# Changing a nanobody against an MpsC domain-containing protein

The target is the Na+-translocating membrane potential-generating system MpsC domain-containing protein from Bacillota.

Target sequence: MGDNLINAFSREKTKPKLSEQQRKKLQHEFKLHMEQYFKQKLGKGVDYTKVTICEDMLVIRGEGFLTEPEKFIAQTPSGRRTIRAARSHVALQHFQDNIRYFEEKLGAKVIHNIGGMEPDKDFWMNTLIFDRSFT

Starting nanobody, numbered sequentially along its chain: DVQLVESGGGLVQAGGSLGLSCAASGTIFGISFMGWYRQAPGKQREMVATSLSEDDAIYADSAKGRFTISRDNAKNTVYLQMNSLKPEDTAVYYCNYLVYSGGVVKGDYWGQGTQVTVSS

The predicted pose of the binder on its target:
């Protein structure tokens, strides 16, 4: 009985670093999760997604989210600005929607959510910073 | 649920003018880009002009100074006025309506195209 209370308290305060195998498995799992999320939300999905867990960071980046019209529009400065405005609010929301999933899988809390895009390169990147290091 | 209907294409002599229009049917909400694209035989489709808003537009270099895009949001209609036409402007012209709602592309709609032929 007392062992359960002590173990629960200790478990909350002492979370081990990810092994290399665990890190790679989670990176792949998160890649698939976000690709499914984007396909569901964007219809067309994205061409490429990469997930990196390093220190206290989960970095998610990708390519191939622009539609054909946007690829042309993004070749001008005003077009890039307008695409960023039309999409950037929701880019943060996409990662906001998935924060609980990442927190549960990693056993940590997100303290920063920041990202951006380069429309002329059909590229986006988001970083979630957690309250502990994983590596 | 959104259908685009282009009109105004045809045959014209070099130096002449044509006006294209594209009307969207159905209910459209949110931020929208309305644009004109063209595809000549054996070439890839390219942007001609895009209306980013009622007050802002972008143009391909080949269209600047000769073509003017405008839109009427109340009628869900986009127009392309083409002046000083050249034989190299010969192509099928397509309208595109790109709709954002909640920061997501809700629709990427294309018309069936209208032929523009400019004789020398």
């Amino acid at each position: 009985m007392g062992d359960n209370l002590i173990n629960a308290f200790s478990r909350e305060k002492t979370k081990p670093k990810l092994s290399e195998q665990q890190r790679k498995k989670l990176q792949h799992e998160f890649k698939l999760h976000m690709e499914q999320y984007f396909k569901q939300k964007l219809g067309k999905g994205v061409d490429y997604t990469k997930v990196t867990i390093c220190e206290d960071m989960l970095v998610i980046r990708g390519e191939g989210f622009l539609t054909e019209p946007e690829k042309f529009i993004a070749q001008t400065p005003s077009g890039r600005r307008t695409i960023r405005a039309a999409r950037s609010h929701v880019a943060l929301q996409h990662f906001q929607d998935n924060i609980r999933y990442f927190e549960e899988k990693l056993g940590a809390k997100v303290i920063h959510n920041i990202g951006g895009m380069e429309p002329d390169k059909d590229f986006w990147m988001n970083t979630l910073i957690f309250d502990r290091s994983f590596t | 649920d959104v259908q685009l209907v282009e009109s105004g294409g045809g045959l014209v002599q070099a130096g002449g003018s044509l006006g294209l229009s594209c009307a969207a049917s159905g209910t459209i909400f949110g931020i929208s880009f309305m644009g004109w694209y063209r595809q000549a035989p054996g070439k890839q489709r390219e942007m001609v002009a895009t209306s980013l808003s009622e007050d802002d537009a972008i143009y391909a270099d080949s269209a600047k100074g000769r073509f003017t895009i405008s839109r009427d949001n109340a009628k869900n209609t986009v127009y392309l006025q083409m002046n000083s036409l050249k034989p190299e402007d010969t192509a099928v012209y397509y309208c595109n309506y790109l709709v954002y709602s909640g920061g997501v592309v809700k629709g990427d709609y294309w018309g069936q195209g209208t032929q523009v032929t400019v004789s020398s």

Every structure and every shift in binding described here comes from computation, not experiment.

## 1. Y100→L

As a variant of the running best, initially the starting nanobody, Y100→L is a weaker predicted binder. In the binder's CDR3, Y100 hydrogen-bonds to target E70 and lies against target A86 and R87. Leucine offers neither a donor nor the ring's reach, which may explain the loss, although the mutant cannot be placed reliably on the target.

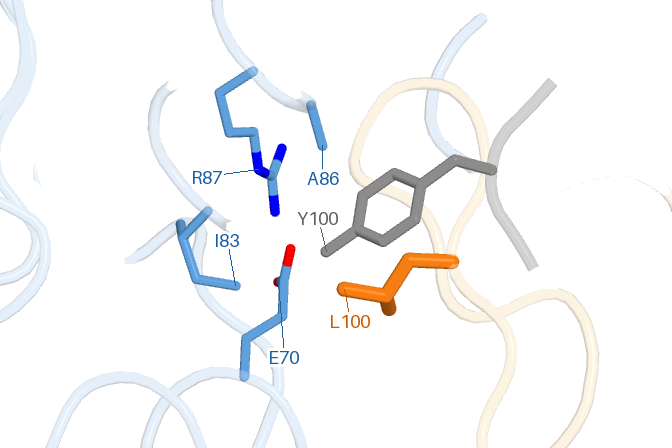
Y100→L beside target E70, I83, A86 and R87, with the old side chain gray, the new one orange and target residues blue. In every panel, a dashed line is a polar contact in that particular model; the discussion ignores those that don't recur across predictions.

## 2. L52→R, Y100→K and V105→I

Given L52→R, Y100→K and V105→I, the mutant is expected to fall short of the running best. Arginine brings charge to a CDR2 position that rests on target S78 and T82, lysine removes the ring at 100, and isoleucine enlarges a CDR3 residue grazing target L42, T67, E70 and R87. No dependable complex emerges, and the effects cannot be separated.

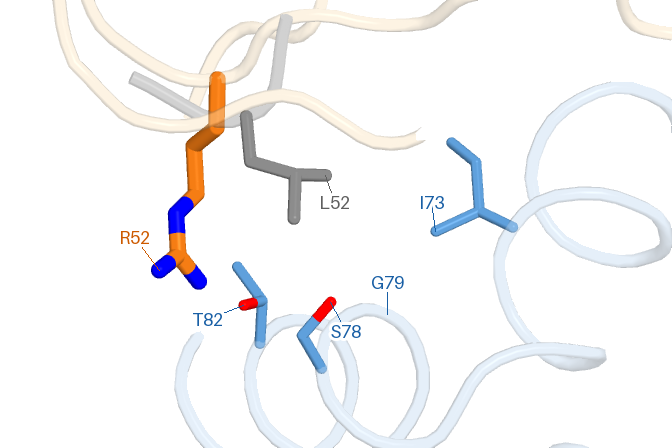
L52→R overlaid on the earlier pose, near target I73, S78, G79 and T82.

## 3. T50→P, D56→E and V104→P

Put simply, T50→P, D56→E and V104→P are predicted to make this binder stick less tightly. Beforehand, binder T50 touches target I73, D56 skims target S78, and V104 meets target L42. Proline restricts the backbone and removes its amide hydrogen, so either proline could distort the binding surface, but the mutant's placement is too uncertain to tell.

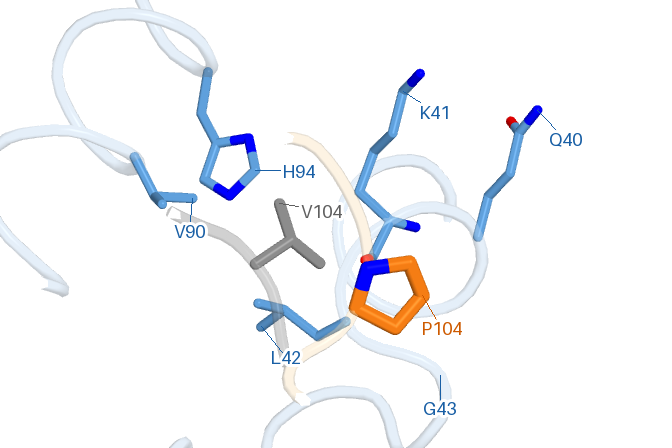
V104→P near target K41, L42, V90 and H94.

## 4. I58→E, Y100→F and G103→T

If I58→E, Y100→F and G103→T are made, binding is likely to be poorer. Glutamate puts charge where the binder's I58 covers target I73 and T76. Phenylalanine lacks the hydroxyl for bonding to target E70, and threonine adds bulk where G103 brushes target A86, R87 and V90. Any of these might contribute, and the new contacts are unresolved.

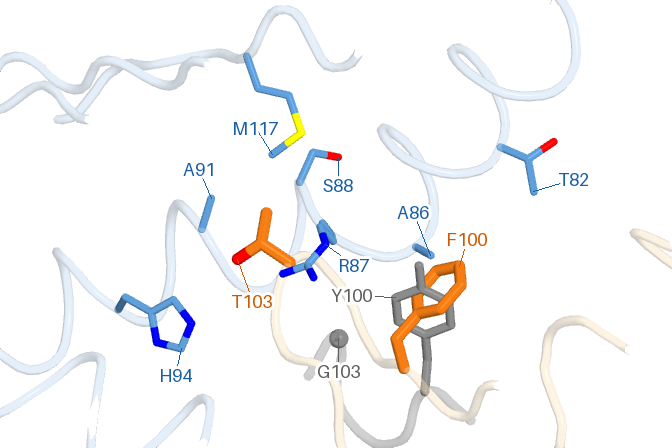
G103→T and Y100→F overlaid on the earlier pose, near target A86, R87 and H94.

## 5. G103→L

The G103→L variant of the running best is computed to be a weaker binder. Leucine might seem a good partner for nearby target A86 and V90, yet no convincing arrangement is found. Glycine takes little room and permits backbone angles that other residues resist, and CDR3 may depend on either property.

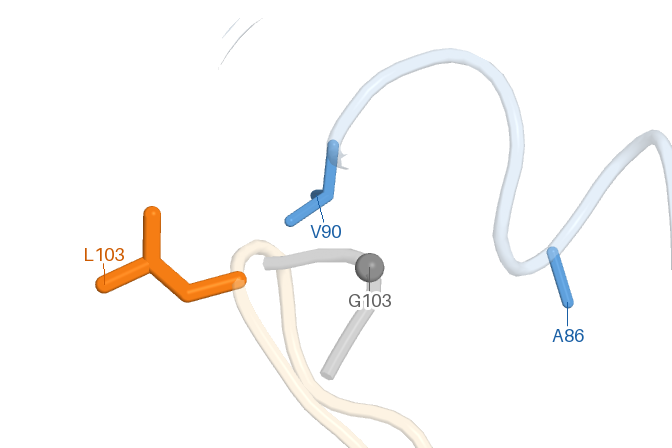
G103→L overlaid on the earlier pose, beside target A86 and V90.

## 6. Y100→D

With Y100→D, the mutant is expected to trail the running best. Aspartate is too short to replace the ring against target A86 and R87, and it brings negative charge toward target E70, the former hydrogen-bond partner. Both are plausible penalties, though the modelled complex is unreliable.

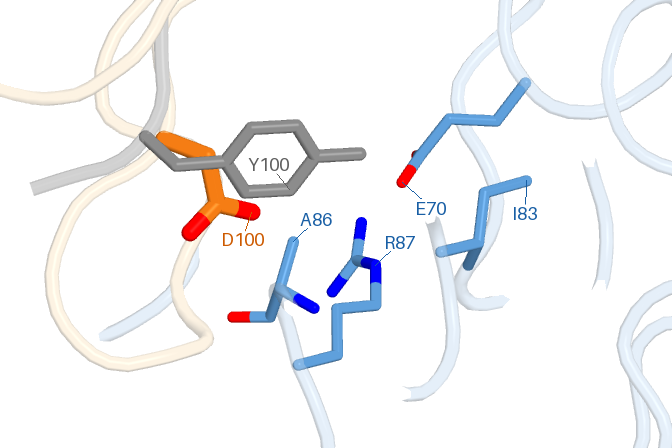
Y100→D overlaid on the earlier pose, among target E70, I83, A86 and R87.

## 7. G103→Q

In short, G103→Q loosens the binder's predicted hold. Like leucine, glutamine leaves the binder without a well-defined position on the target. Since polar and nonpolar replacements both fare poorly beside target A86 and V90, size or backbone freedom probably matters more than polarity.

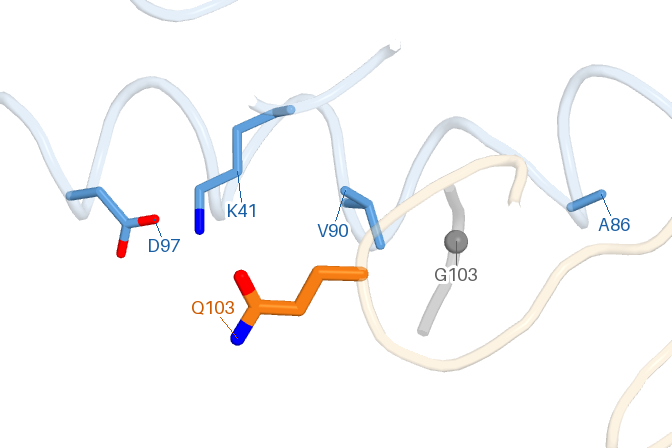
G103→Q overlaid on the earlier pose, near target K41, A86, V90 and D97.

## 8. Y100→S, G103→T and D108→S

Once Y100→S, G103→T and D108→S are made, binding is likely to be poorer. Serine at 100 retains a hydroxyl but probably cannot reach target E70. The mutant also gives up the glycine and alters a CDR3 residue touching target P69. Its contacts cannot be established, nor can any one change be blamed.

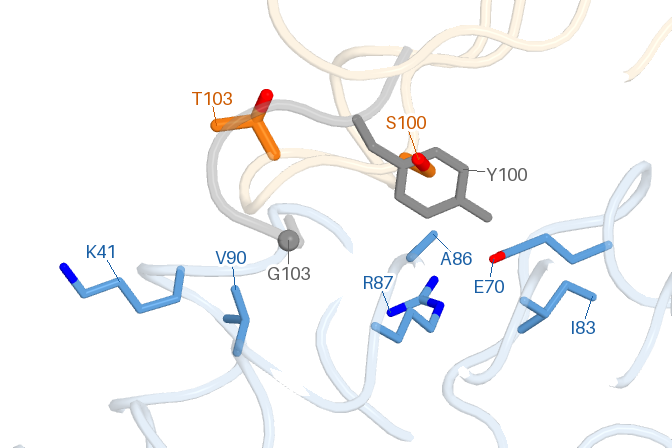
G103→T and Y100→S overlaid on the earlier pose, near target E70, A86, R87 and V90.

## 9. F33→Y

As a variant of the running best, F33→Y is predicted to bind more weakly. In CDR1, the binder's F33 sits against target I73 and T82. An added hydroxyl could crowd this largely nonpolar spot or be buried without a partner, but there is no trustworthy structure to confirm either idea.

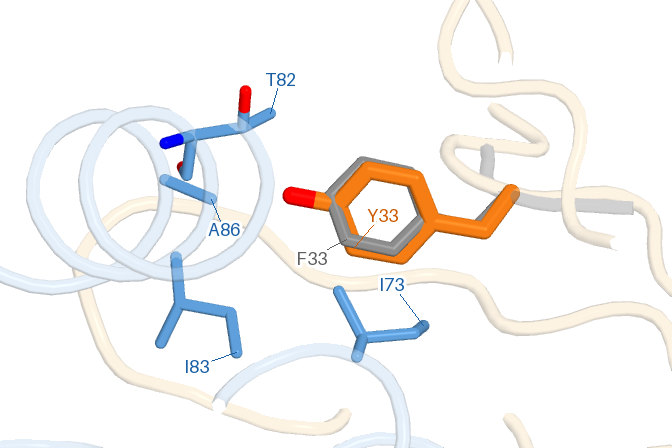
F33→Y overlaid on the earlier pose, near target I73, T82, I83 and A86.

## 10. I58→L, L98→Q and Y100→A

Given I58→L, L98→Q and Y100→A, the mutant is expected to bind less well than the running best. Leucine reshapes the side chain lying on target I73 and T76, glutamine adds polarity against target T67 and E70, and alanine removes the tyrosine's ring and hydroxyl. That removal might suffice, although the complex is too ill-defined to show it.

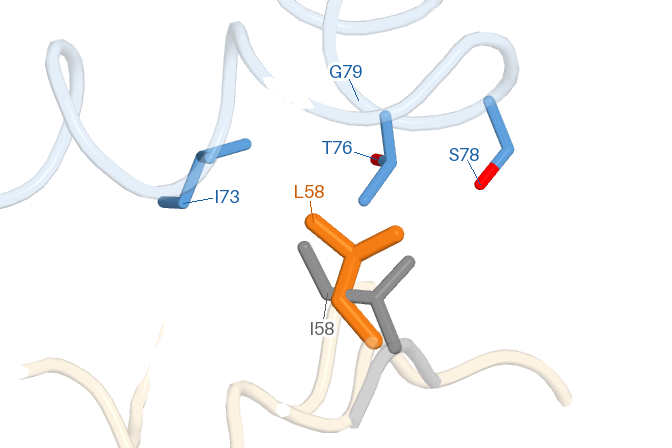
I58→L overlaid on the earlier pose, near target I73, T76, S78 and G79.

## 11. F33→L, D56→L and A57→S

Put simply, F33→L, D56→L and A57→S make this binder stick more tightly in the prediction. Binder L33 keeps the contact with target T82 but loses that with I73. In CDR2, L56 only skims target S78, as aspartate did, and position 57 still has no lasting contact. Elsewhere, binder D108 gains target T67. A smaller residue at 33 may seat better, but the contacts do not clearly explain the gain. All three changes enter the running best.

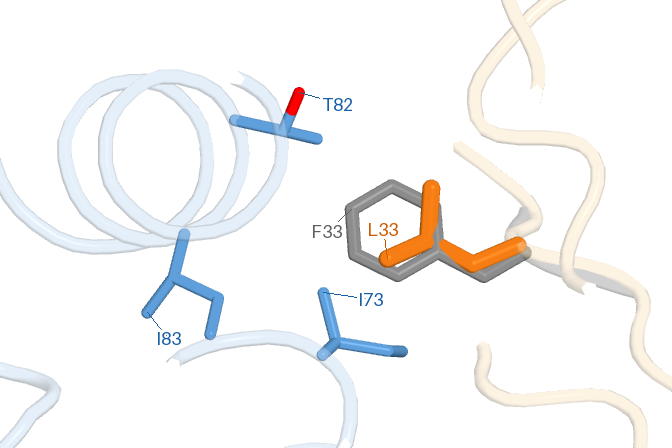
F33→L beside target I73, T82 and I83.

## 12. L33→F, I58→L and K106→S

If L33→F, I58→L and K106→S are made, binding is likely to suffer. The ring returns beside target T82, the branching shifts against target I73 and T76, and a CDR3 lysine with no persistent contact disappears. The mutant finds no reliable seat. This fits a preference for L33 or I58 in the binder without isolating either.

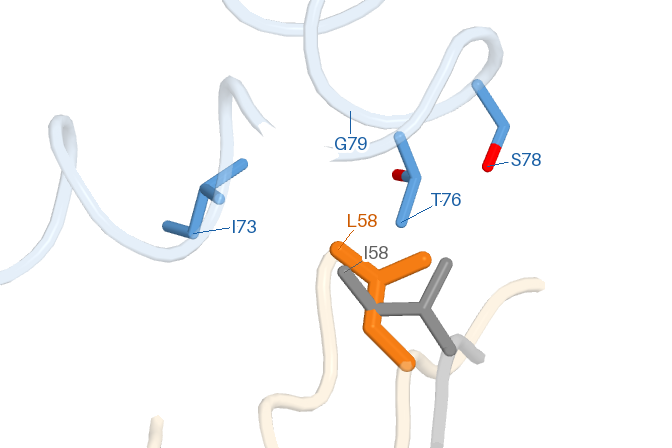
I58→L beside target I73, T76, S78 and G79.

## 13. F29→I, V99→I and V104→A

The variant carrying F29→I, V99→I and V104→A is a far stronger predicted binder than the running best. Binder positions 29 and 99 have no stable target contact before or after. Alanine at 104 gives up valine's contact with target L42 and only grazes K41 and V90.

The gains appear elsewhere. Binder I31 meets target A86, Y100 extends to target V90, and the G103 backbone hydrogen-bonds to target H94. Meanwhile, binder L98, V105 and D108 leave target T67. The changes may together let CDR3 settle along the target helix bearing V90 and H94. All three are carried forward.

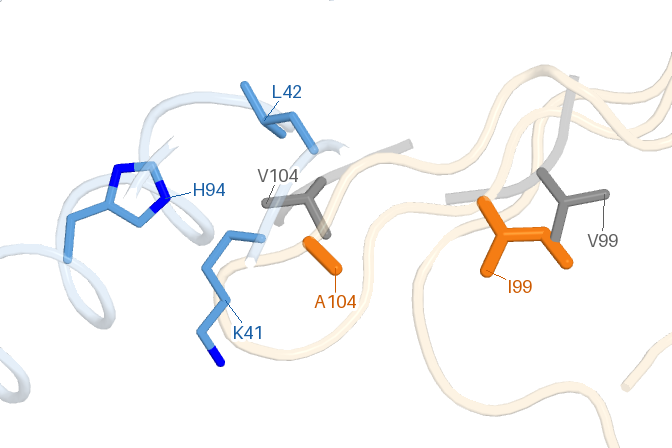
V104→A and V99→I, with target K41, L42 and H94.

## 14. S101→N

Given S101→N, the mutant is expected to roughly equal the running best. Neither side chain at this CDR3 position holds onto the target, so exchanging one small polar residue for another probably matters little. Serine stays.

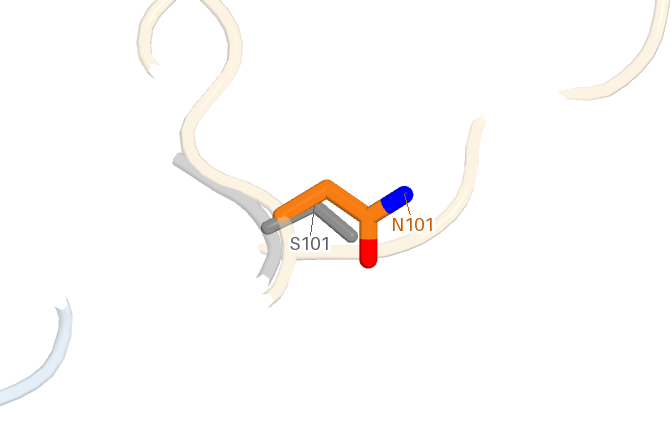
S101→N, with no target residue close enough to be drawn.

## 15. G103→S

In short, G103→S is predicted to make the binder stick much less tightly. The backbone hydrogen bond to target H94 survives, but binder V105 loses target L42 and V90, while D108 regains target T67. Even a small side chain at 103 appears to disturb the loop, at a cost to the nonpolar packing nearby.

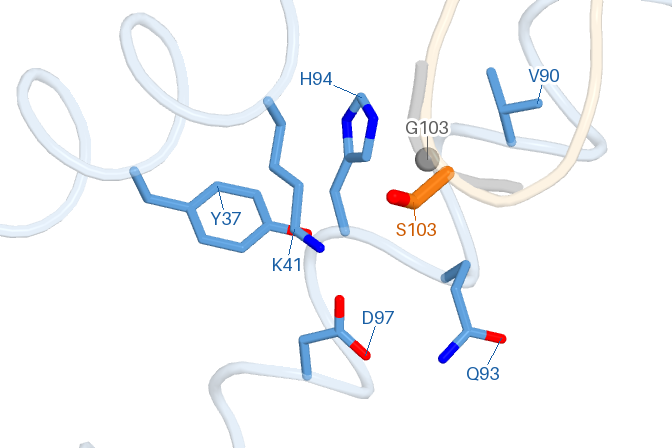
G103→S near target K41, V90, Q93 and H94.

## 16. M34→P

If M34→P is made, binding is likely to be better. Neither residue at this CDR1 position has a sustained target contact, yet binder L52 picks up target G79, L98 picks up target P69, and framework W110 meets target E68. Proline may act indirectly, by shaping the backbone next to the binder's L33. This mutant becomes the running best.

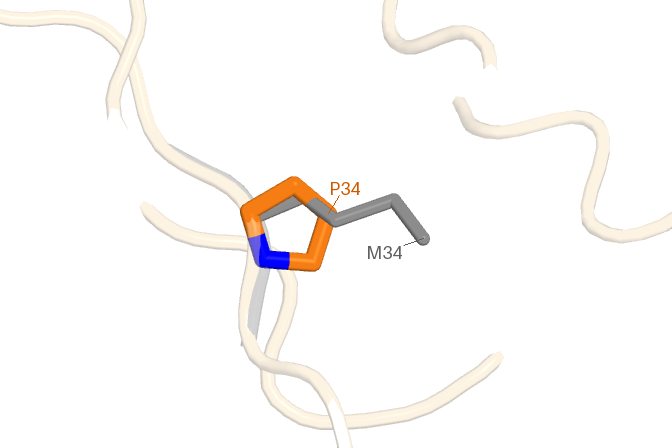
M34→P, with no target residue near enough to appear.

## 17. V105→L

As a variant of the running best, V105→L is a much weaker binder by prediction. The binder's valine fits against target L42, R87 and V90, whereas leucine retains only R87. Binder Y100 loses its packing on target E70 and V90, and the bond from G103 to target H94 disappears, although D108 gains target T67 and P69. The longer side chain seems to push CDR3 out of position.

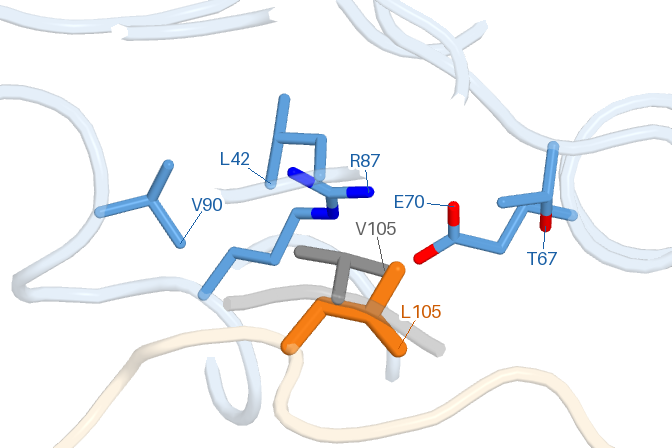
V105→L among target L42, T67, E70, R87 and V90.

## 18. L56→S, Y100→W and G103→H

With L56→S, Y100→W and G103→H, the mutant is expected to fall far short of the running best. Binder S56 loses the faint touch on target S78. W100 still hydrogen-bonds to target E70 but trades R87 for I83. H103 keeps the backbone bond to target H94 and also packs against and hydrogen-bonds to target Q93. These contacts do not explain the decline. Losing glycine is a plausible cause, given the other mutants at 103, but it is not isolated here.

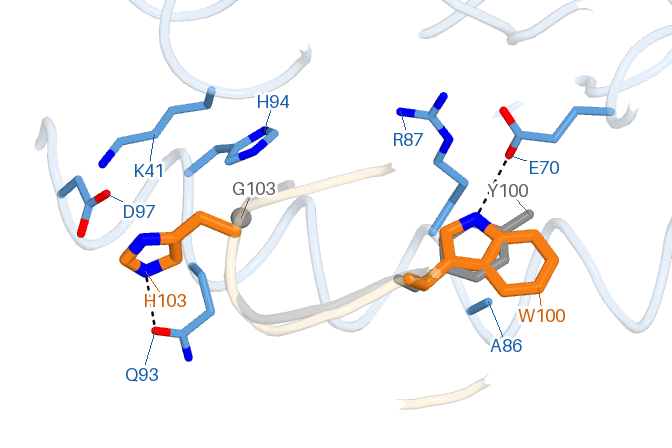
Y100→W and G103→H near target E70, A86, R87, Q93 and H94.

## What the target wants from a binder

The best design overall is mutant 16, which carries F29→I, F33→L, M34→P, D56→L, A57→S, V99→I and V104→A. It is predicted to bind far better than the starting nanobody, with a confidently modelled interface.

Its sequence is: DVQLVESGGGLVQAGGSLGLSCAASGTIIGISLPGWYRQAPGKQREMVATSLSEDLSIYADSAKGRFTISRDNAKNTVYLQMNSLKPEDTAVYYCNYLIYSGGAVKGDYWGQGTQVTVSS

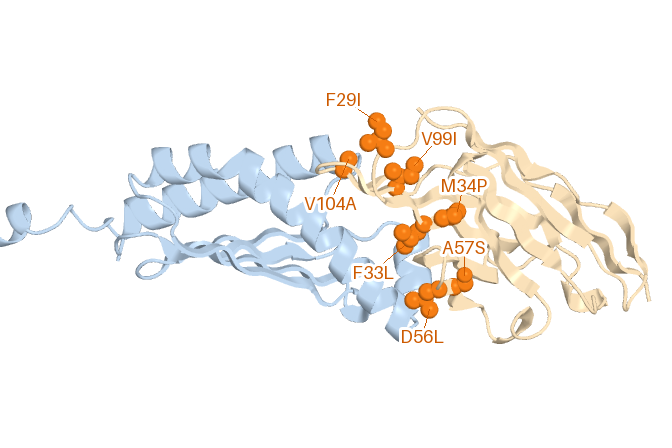
The whole final complex, with the target pale blue, the binder pale orange and side chains that differ from the start as orange spheres.

The predictions favor a closely fitted CDR3 against the target's helices. Binder position 100 suits tyrosine, which hydrogen-bonds to target E70 while packing on A86, R87 and V90. Binder position 103 suits glycine, with its backbone bonded to target H94, and position 105 suits a compact valine against target L42, R87 and V90.

Around this loop, the favored surface is largely nonpolar. Binder I31 meets target A86, L33 and L52 meet target T82, and T50 and I58 meet target I73. Binder Y37 and M47 cover target F72, while N96 and L98 lie on target P69. Target E68 receives packing from binder W110 and a salt bridge from binder R45, neither of which was varied.

The predictions argue against replacing the binder's Y100 or G103, lengthening V105 to leucine, or putting tyrosine at 33. They favor proline at 34 and, as a group, I29, I99 and A104, changes that seem to work by positioning other residues against the target.